Engineer: The starting design is a 69-residue minibinder: MSRRERLERRLRRLIELYESNKDTYFMIRRYARDSNKDPGEYEEYLRELERIQERLARAIRKTEEELAE

Its target is a type II toxin-antitoxin system death-on-curing family toxin from Methanothrix sp.: MDKVHAMAFDLKKGIIIIIHEDLIRRGGEVSGIRDEGTIDYILDKINGADDVFEKAAWALYMSRLHPFYDGNKRTAFVLAAMILRIYRYWIGKQDEEEIHQLLHKISNSDHECDVEDIKRWLKKKSRRWWATVQRTLYDYS

Modelled complex:
Amino acid sequence: MDKVHAMAFDLKKGIIIIIHEDLIRRGGEVSGIRDEGTIDYILDKINGADDVFEKAAWALYMSRLHPFYDGNKRTAFVLAAMILRIYRYWIGKQDEEEIHQLLHKISNSDHECDVEDIKRWLKKKSRRWWATVQRTLYDYS
Amino acid sequence: MSRRERLERRLRRLIELYESNKDTYFMIRRYARDSNKDPGEYEEYLRELERIQERLARAIRKTEEELAE
Repeated sequence: MDKVHAMAFDLKKGIIIIIHEDLIRRGGEVSGIRDEGTIDYILDKINGADDVFEKAAWALYMSRLHPFYDGNKRTAFVLAAMILRIYRYWIGKQDEEEIHQLLHKISNSDHECDVEDIKRWLKKKSRRWWATVQRTLYDYS
Repeated sequence: MSRRERLERRLRRLIELYESNKDTYFMIRRYARDSNKDPGEYEEYLRELERIQERLARAIRKTEEELAE
């Protein structure tokens, strides 16, 4: 079924920080951690979740907690994408605008943000990588 | 849509998948290294990604050859 579940998942804080630094370097914005405790909190939630879409939902939720001075949405997006790819899922380019709109809502809302709603969206939009490759290799118009 | 237009569209899609698969390979390899886990746990997945990369590369070359005809 899903052989990725046999791999031990143990996300380290350093990977999150590297993602952020890479994005800020490209964009020329202010780098830095505003609140390291929120990174620790998100890391615990991601590592503690058993479900890949819950892990990725917590990664997107990080944009709401604002752990960095800049690049919070982009860092959250890249982290969520990496988690999905570890488990052989991804979101296609045709759906990337929707995820950016979702991130805007997650990060800018003063109302409750429900991780379960984010998880449901991710389950609906994510695709298995091998199935995508097979379709492209054999689906000629 | 013309034959040329179909082949060009296919080539663009193949290149996108090729680049995405390459990015995934380096992400997984870096994650395996930095996680303090036995790299062998990820070896099968990395080999799968390499096989996919080879298939995509062959499909790209074949499509480029068809465009040149």

How does the binder sit?

Analyst: All structures and binding effects here are computed, not measured, and may be mistaken. The binder's first helix runs from target Tyr140 and Thr136, past Trp129 and Arg85, to Phe9 and Ile15. Its second helix meets target Arg88, Trp130 and Leu137. This design is the template until a better variant replaces it.

Engineer: Binder Arg10 touches target Tyr140, and binder Leu17 touches target Trp129 and Thr136. What happens to binding with R10F and L17F?

Analyst: It is predicted to weaken. The binder sits differently, with its Phe10 on target Thr132 and Val133 and its Phe17 on target Trp90 and Trp129. The rings may not fit the original arrangement.

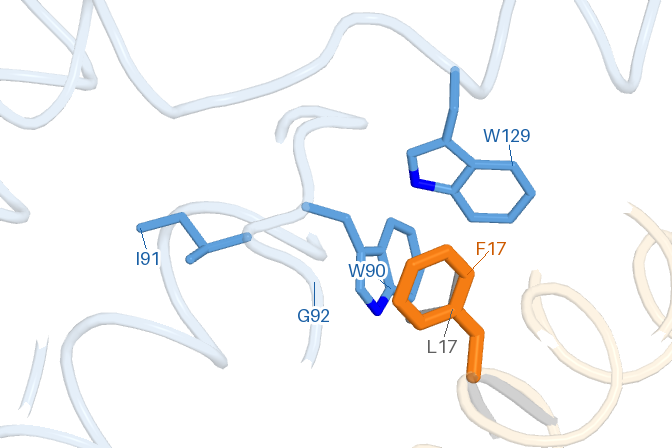
L17F near target Trp90 and Trp129, with the old binder overlaid on the new pose (old side chain gray, new orange, target residues blue). In every panel, a dashed line is a polar contact in that particular model; some don't hold up in repeat predictions, and the text doesn't count them.

Engineer: Binder Tyr31 lies against target Phe9, Ile15 and Ile86 and hydrogen-bonds to the Asp10 backbone. Does Y31L, paired with L17F, compromise binding?

Analyst: Yes, in the prediction. No reliable placement emerges, so contacts cannot explain the loss.

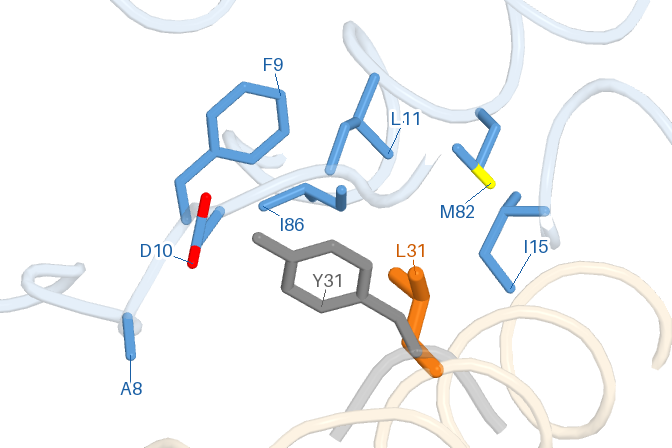
Y31L with target Phe9, Asp10, Ile15 and Ile86.

Engineer: Ser35, in the binder's loop, grazes target Asp10 and Lys12. Would S35N make the binder better?

Analyst: Probably, yes; predicted binding improves, and this becomes the template. Asparagine rests against target Lys12, and binder Lys37 gains a hydrogen bond to the target's Ala8 backbone. The longer polar side chain may help seat the loop.

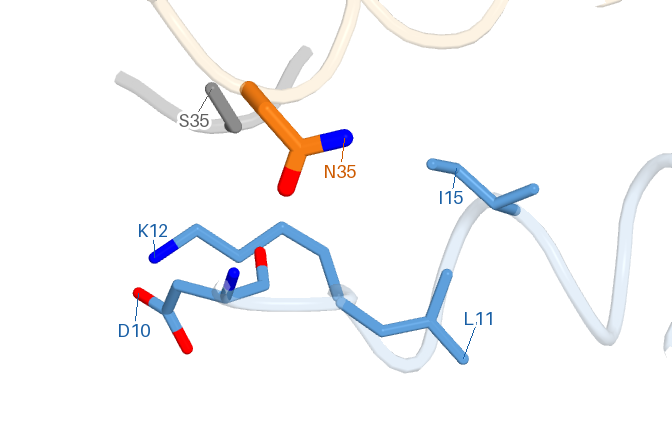
S35N beside target Asp10 and Lys12.

Engineer: Leu49, on the binder's second helix, only brushes target Trp129. Which way does L49Y shift affinity?

Analyst: Sharply downward, as modelled. Tyrosine meets target Trp129 and hydrogen-bonds to the Arg85 backbone, but contacts with target Ala81, Leu137 and Tyr140 are lost elsewhere. Its bulk may lever the helices out of place.

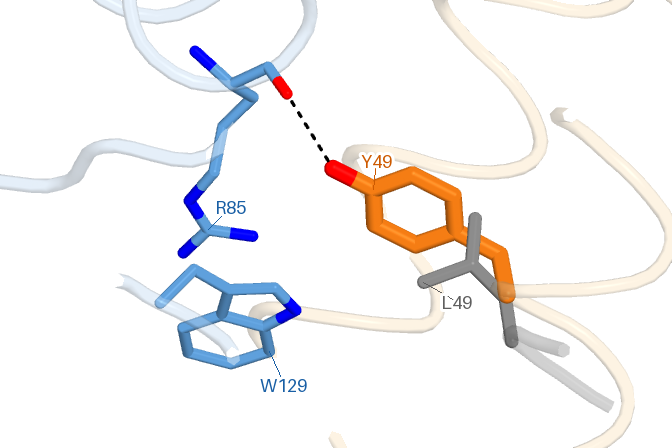
L49Y with target Arg85 and Trp129.

Engineer: Binder Leu14 now touches target Tyr140, while binder Arg30 skims target Ile18 and Ile19. Does L14K with R30I retain, exceed or fall short of the template's binding?

Analyst: It is expected to retain it, and the template stays. The lysine lies on target Thr136, and the isoleucine hardly reaches target Ile15. Lysine's long carbon stem may stand in for leucine.

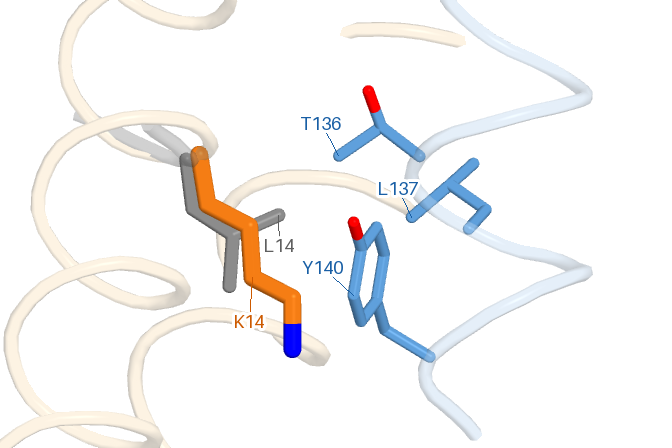
L14K near target Thr136, Leu137 and Tyr140.

Engineer: Binder Glu48 forms a salt bridge with target Arg88 and leans on Trp130. What happens if we go with E48P?

Analyst: Predicted binding gets far weaker, with no dependable bound arrangement. Proline removes the charge and cannot donate a backbone hydrogen bond, so it probably disrupts the second helix too.

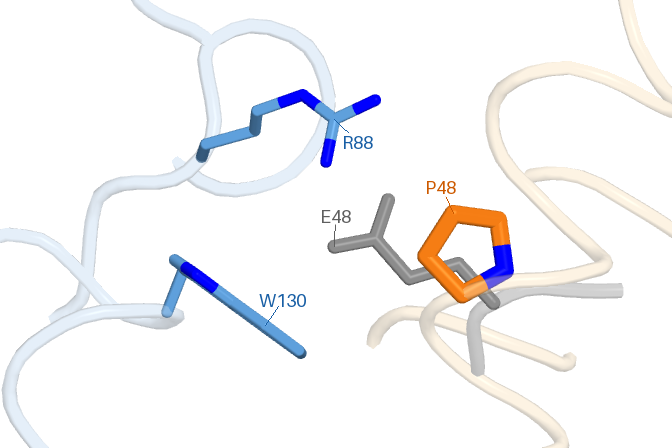
E48P overlaid on the earlier design's pose, beside target Arg88 and Trp130.

Engineer: Binder Ser20 sits against target Trp90 and Trp129, its backbone hydrogen-bonded to target Arg85. Binder Thr24 touches and hydrogen-bonds to that arginine too. Do S20A and T24S compromise binding?

Analyst: No, they are a predicted improvement, and both join the template. The hydrogen bonds and tryptophan contacts persist, and binder Leu14 picks up target Thr136. Alanine favors helices and may suit the aromatic surface better, though neither substitution is tested alone.

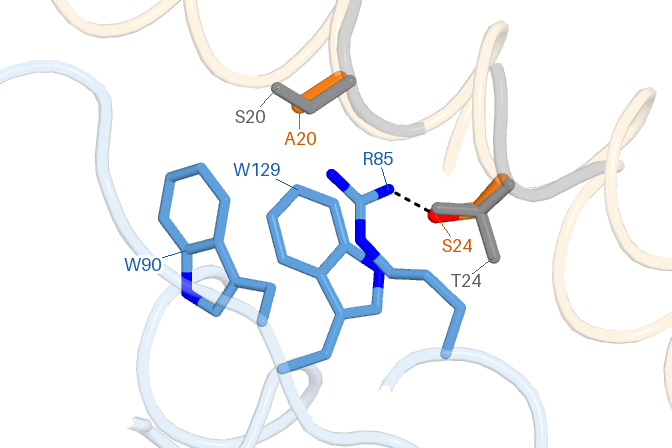
S20A and T24S with target Arg85, Trp90 and Trp129.

Engineer: Binder Tyr45 contacts target Ile86 and Arg88 and hydrogen-bonds to the Arg85 backbone. Binder Ile52 rests on target Trp130 and Val133. Would Y45G with I52P make the binder better?

Analyst: Probably not; the prediction is far worse. Glycine scarcely reaches target Arg88, while proline meets target Trp129 and Trp130. Both residues tend to destabilize helices, which may compound the loss of the ring.

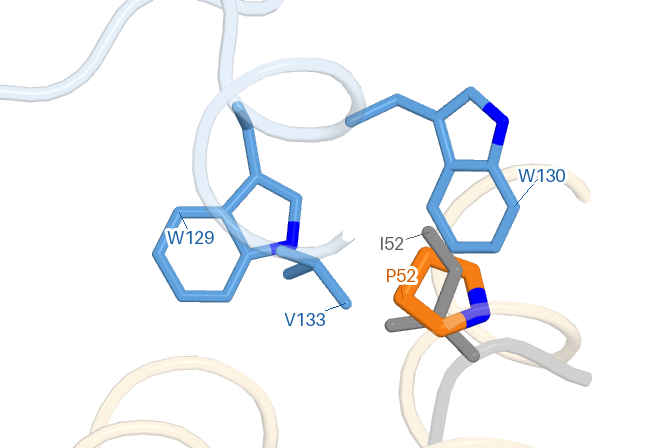
I52P near target Trp129, Trp130 and Val133.

Engineer: Binder Glu16 lightly touches target Trp90, Lys93 and Gln94, and binder Lys37 hydrogen-bonds to the target's Ala8 backbone. In which direction do E16Y and K37H move affinity?

Analyst: Downward; computed affinity drops. Tyrosine settles against target Trp90 and Lys93, bonding to the latter's backbone, but histidine loses the bond to target Ala8. The new contacts may not repay a looser loop.

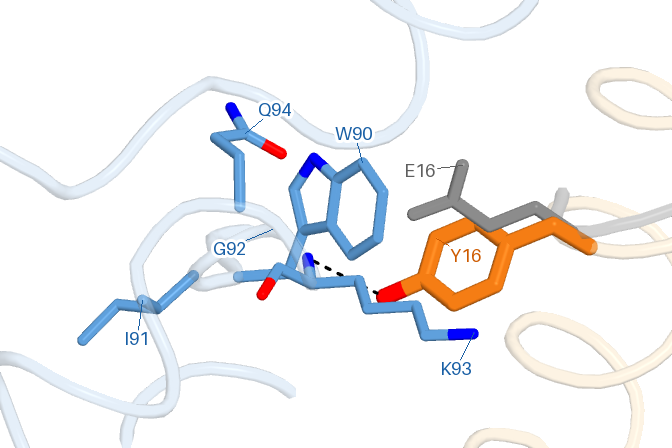
E16Y beside target Trp90, Lys93 and Gln94.

Engineer: Binder Ser24 hydrogen-bonds to target Arg85, and binder Asp34 touches target Ile18. Does S24D with D34W match, beat or trail the template?

Analyst: It trails by a wide margin in predicted binding. Aspartate makes a salt bridge with target Arg85, and tryptophan covers target Ile15 and Ile18. However, binder Tyr31 changes partners, and binder Arg30 nears target Arg25. Repulsion between those arginines may contribute.

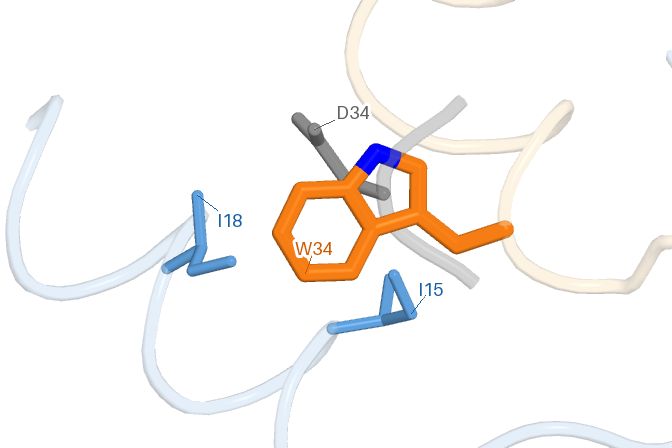
D34W with target Ile15 and Ile18.

Engineer: Binder Tyr31 currently lies among target Leu11, Met82 and Ile86, while binder Lys62 has no lasting contact. What do Y31F and K62M do to binding?

Analyst: Modelled binding gets weaker. Phenylalanine keeps those neighbors and adds target Phe9 and Ile15, while methionine stays off the interface. The missing hydroxyl is a suspect, but the contacts don't explain the drop.

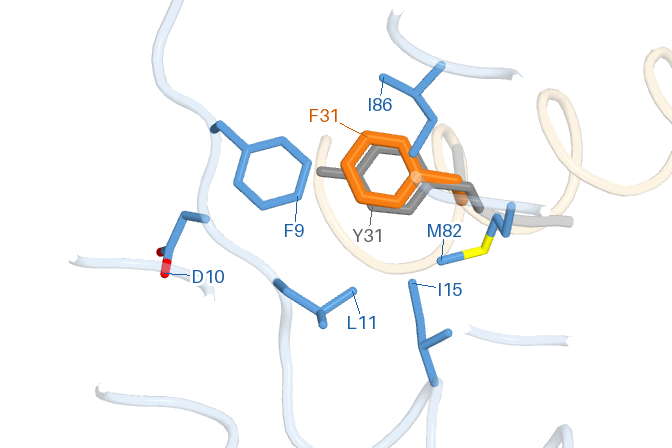
Y31F among target Phe9, Leu11, Ile15, Met82 and Ile86.

Engineer: S24K replaces the binder serine bonded to target Arg85, and Y31L replaces that same tyrosine. Do they together compromise binding?

Analyst: Yes, the predicted loss is large. Lysine turns to target Trp129, the hydrogen bonds from binder positions 20 and 24 to target Arg85 vanish, and leucine keeps only target Ile86. A positive charge may be unwelcome beside that arginine, and leucine probably covers too little.

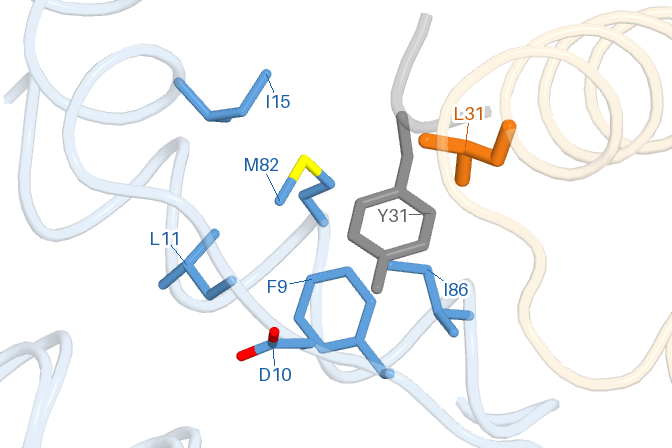
Y31L near target Leu11, Met82 and Ile86.

Engineer: Binder Arg30 now touches target Ile15 and forms a salt bridge with Asp22. Would R30Q, with Y31W next door, make the binder better?

Analyst: Probably not; it looks much worse in the prediction. Tryptophan contacts target Phe9, Met82 and Ile86, but glutamine finds no steady partner, and the binder's loop loses contacts with target Asp10, Leu11 and Ile18. Either the lost charge pair or the larger ring could be responsible.

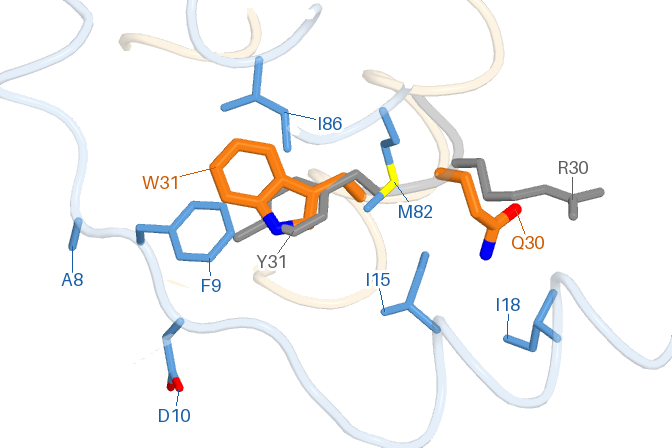
Y31W and R30Q with target Phe9, Ile15, Met82 and Ile86.

Engineer: Binder Tyr42 rests on target Met7, and binder Tyr45 still meets target Arg85, Ile86 and Arg88. Which way do Y42K and Y45H shift affinity?

Analyst: Upward, as predicted, and both enter the template. Lysine leaves the interface, while histidine stays on target Ile86 and Arg88, hydrogen-bonding to Arg88 instead of the Arg85 backbone. Binder Tyr31 moves onto target Ile18 and Ile19 and hydrogen-bonds to Asp22. These new bonds may explain the gain, though neither substitution can be credited alone.

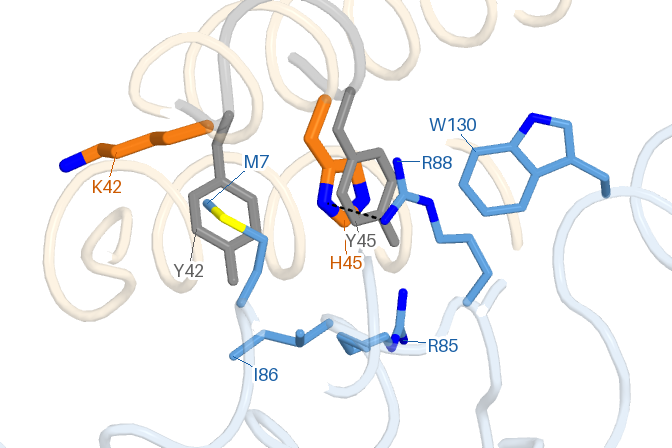
Y45H and Y42K with target Met7, Arg85, Ile86 and Arg88.

Engineer: With binder Tyr31 bonded to target Asp22 and binder His45 to target Arg88, does Y31F plus H45F retain, exceed or fall short of the template's binding?

Analyst: It falls far short, as computed. Binder Phe31 lies on target Ile15, Ile18, Ile19 and Met82, and binder Phe45 on target Met7, Arg85, Ile86 and Arg88. Both hydrogen bonds are gone, and binder Arg30 approaches the like charge of target Arg26. Nonpolar contact apparently cannot replace those polar links.

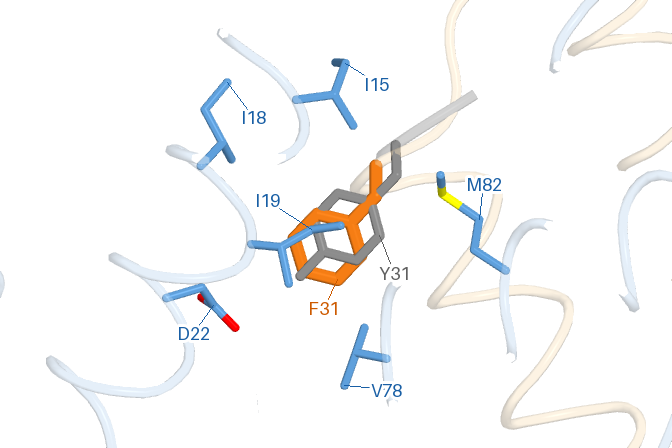
Y31F beside target Ile18, Ile19, Asp22 and Met82.

Engineer: Binder Ile28 touches target Ile86, while binder Asn35 now has no consistent partner. What happens to binding with I28D and N35L?

Analyst: It is expected to weaken. Leucine nestles among target Phe9, Leu11, Met82 and Ile86, but aspartate makes no lasting contact, and binder His45 loses its hydrogen bond. A charge beside this hydrophobic patch may cost more than the leucine gains.

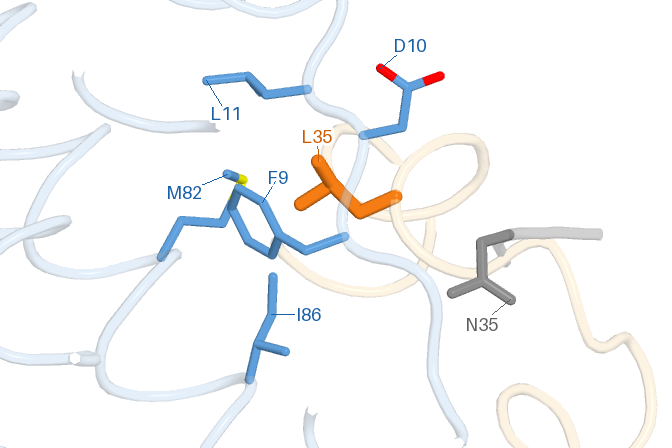
N35L among target Phe9, Leu11, Met82 and Ile86, with the old binder overlaid on the new pose.

Engineer: Which design comes out best overall?

Analyst: The one carrying S20A, T24S, S35N, Y42K and Y45H. It has a confidently modelled interface and is predicted to be far better than the start: MSRRERLERRLRRLIELYEANKDSYFMIRRYARDNNKDPGEKEEHLRELERIQERLARAIRKTEEELAE

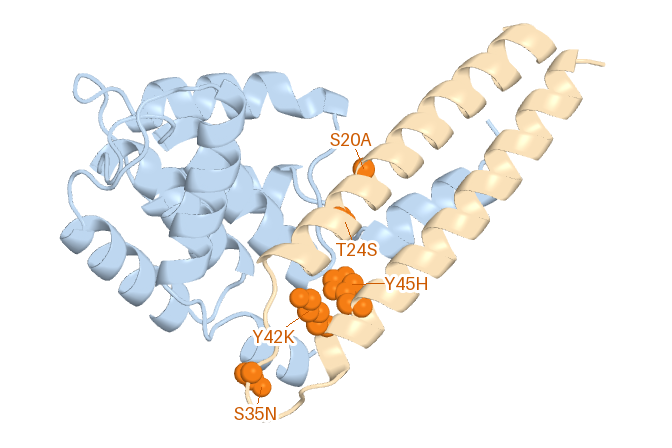
The final complex, target pale blue and binder pale orange, with side chains that differ from the start as orange spheres.

Engineer: What does this target want from a binder?

Analyst: On the binder's first helix, the predictions favor Leu17 and a small Ala20 against target Trp90 and Trp129, plus a small, neutral Ser24 hydrogen-bonded to target Arg85. Hydrophobic binder Met27 and Ile28 cover target Ala81, Met82 and Ile86. Binder Tyr31 offers a ring to target Ile18 and Ile19 and a hydroxyl to Asp22; every variant replacing it fares worse, though always alongside another substitution.

On the second helix, they favor binder His45 and acidic Glu48 as polar partners for target Arg88, with nonpolar binder Ile52 on target Trp130 and Val133. They disfavor proline in that helix and tyrosine at binder position 49. Paired substitutions also argue, less directly, against phenylalanine at 17 and charges at 24 or 28. Added contact from a larger side chain often accompanies weaker predicted binding, so each substitution is best judged by its effect on the whole interface.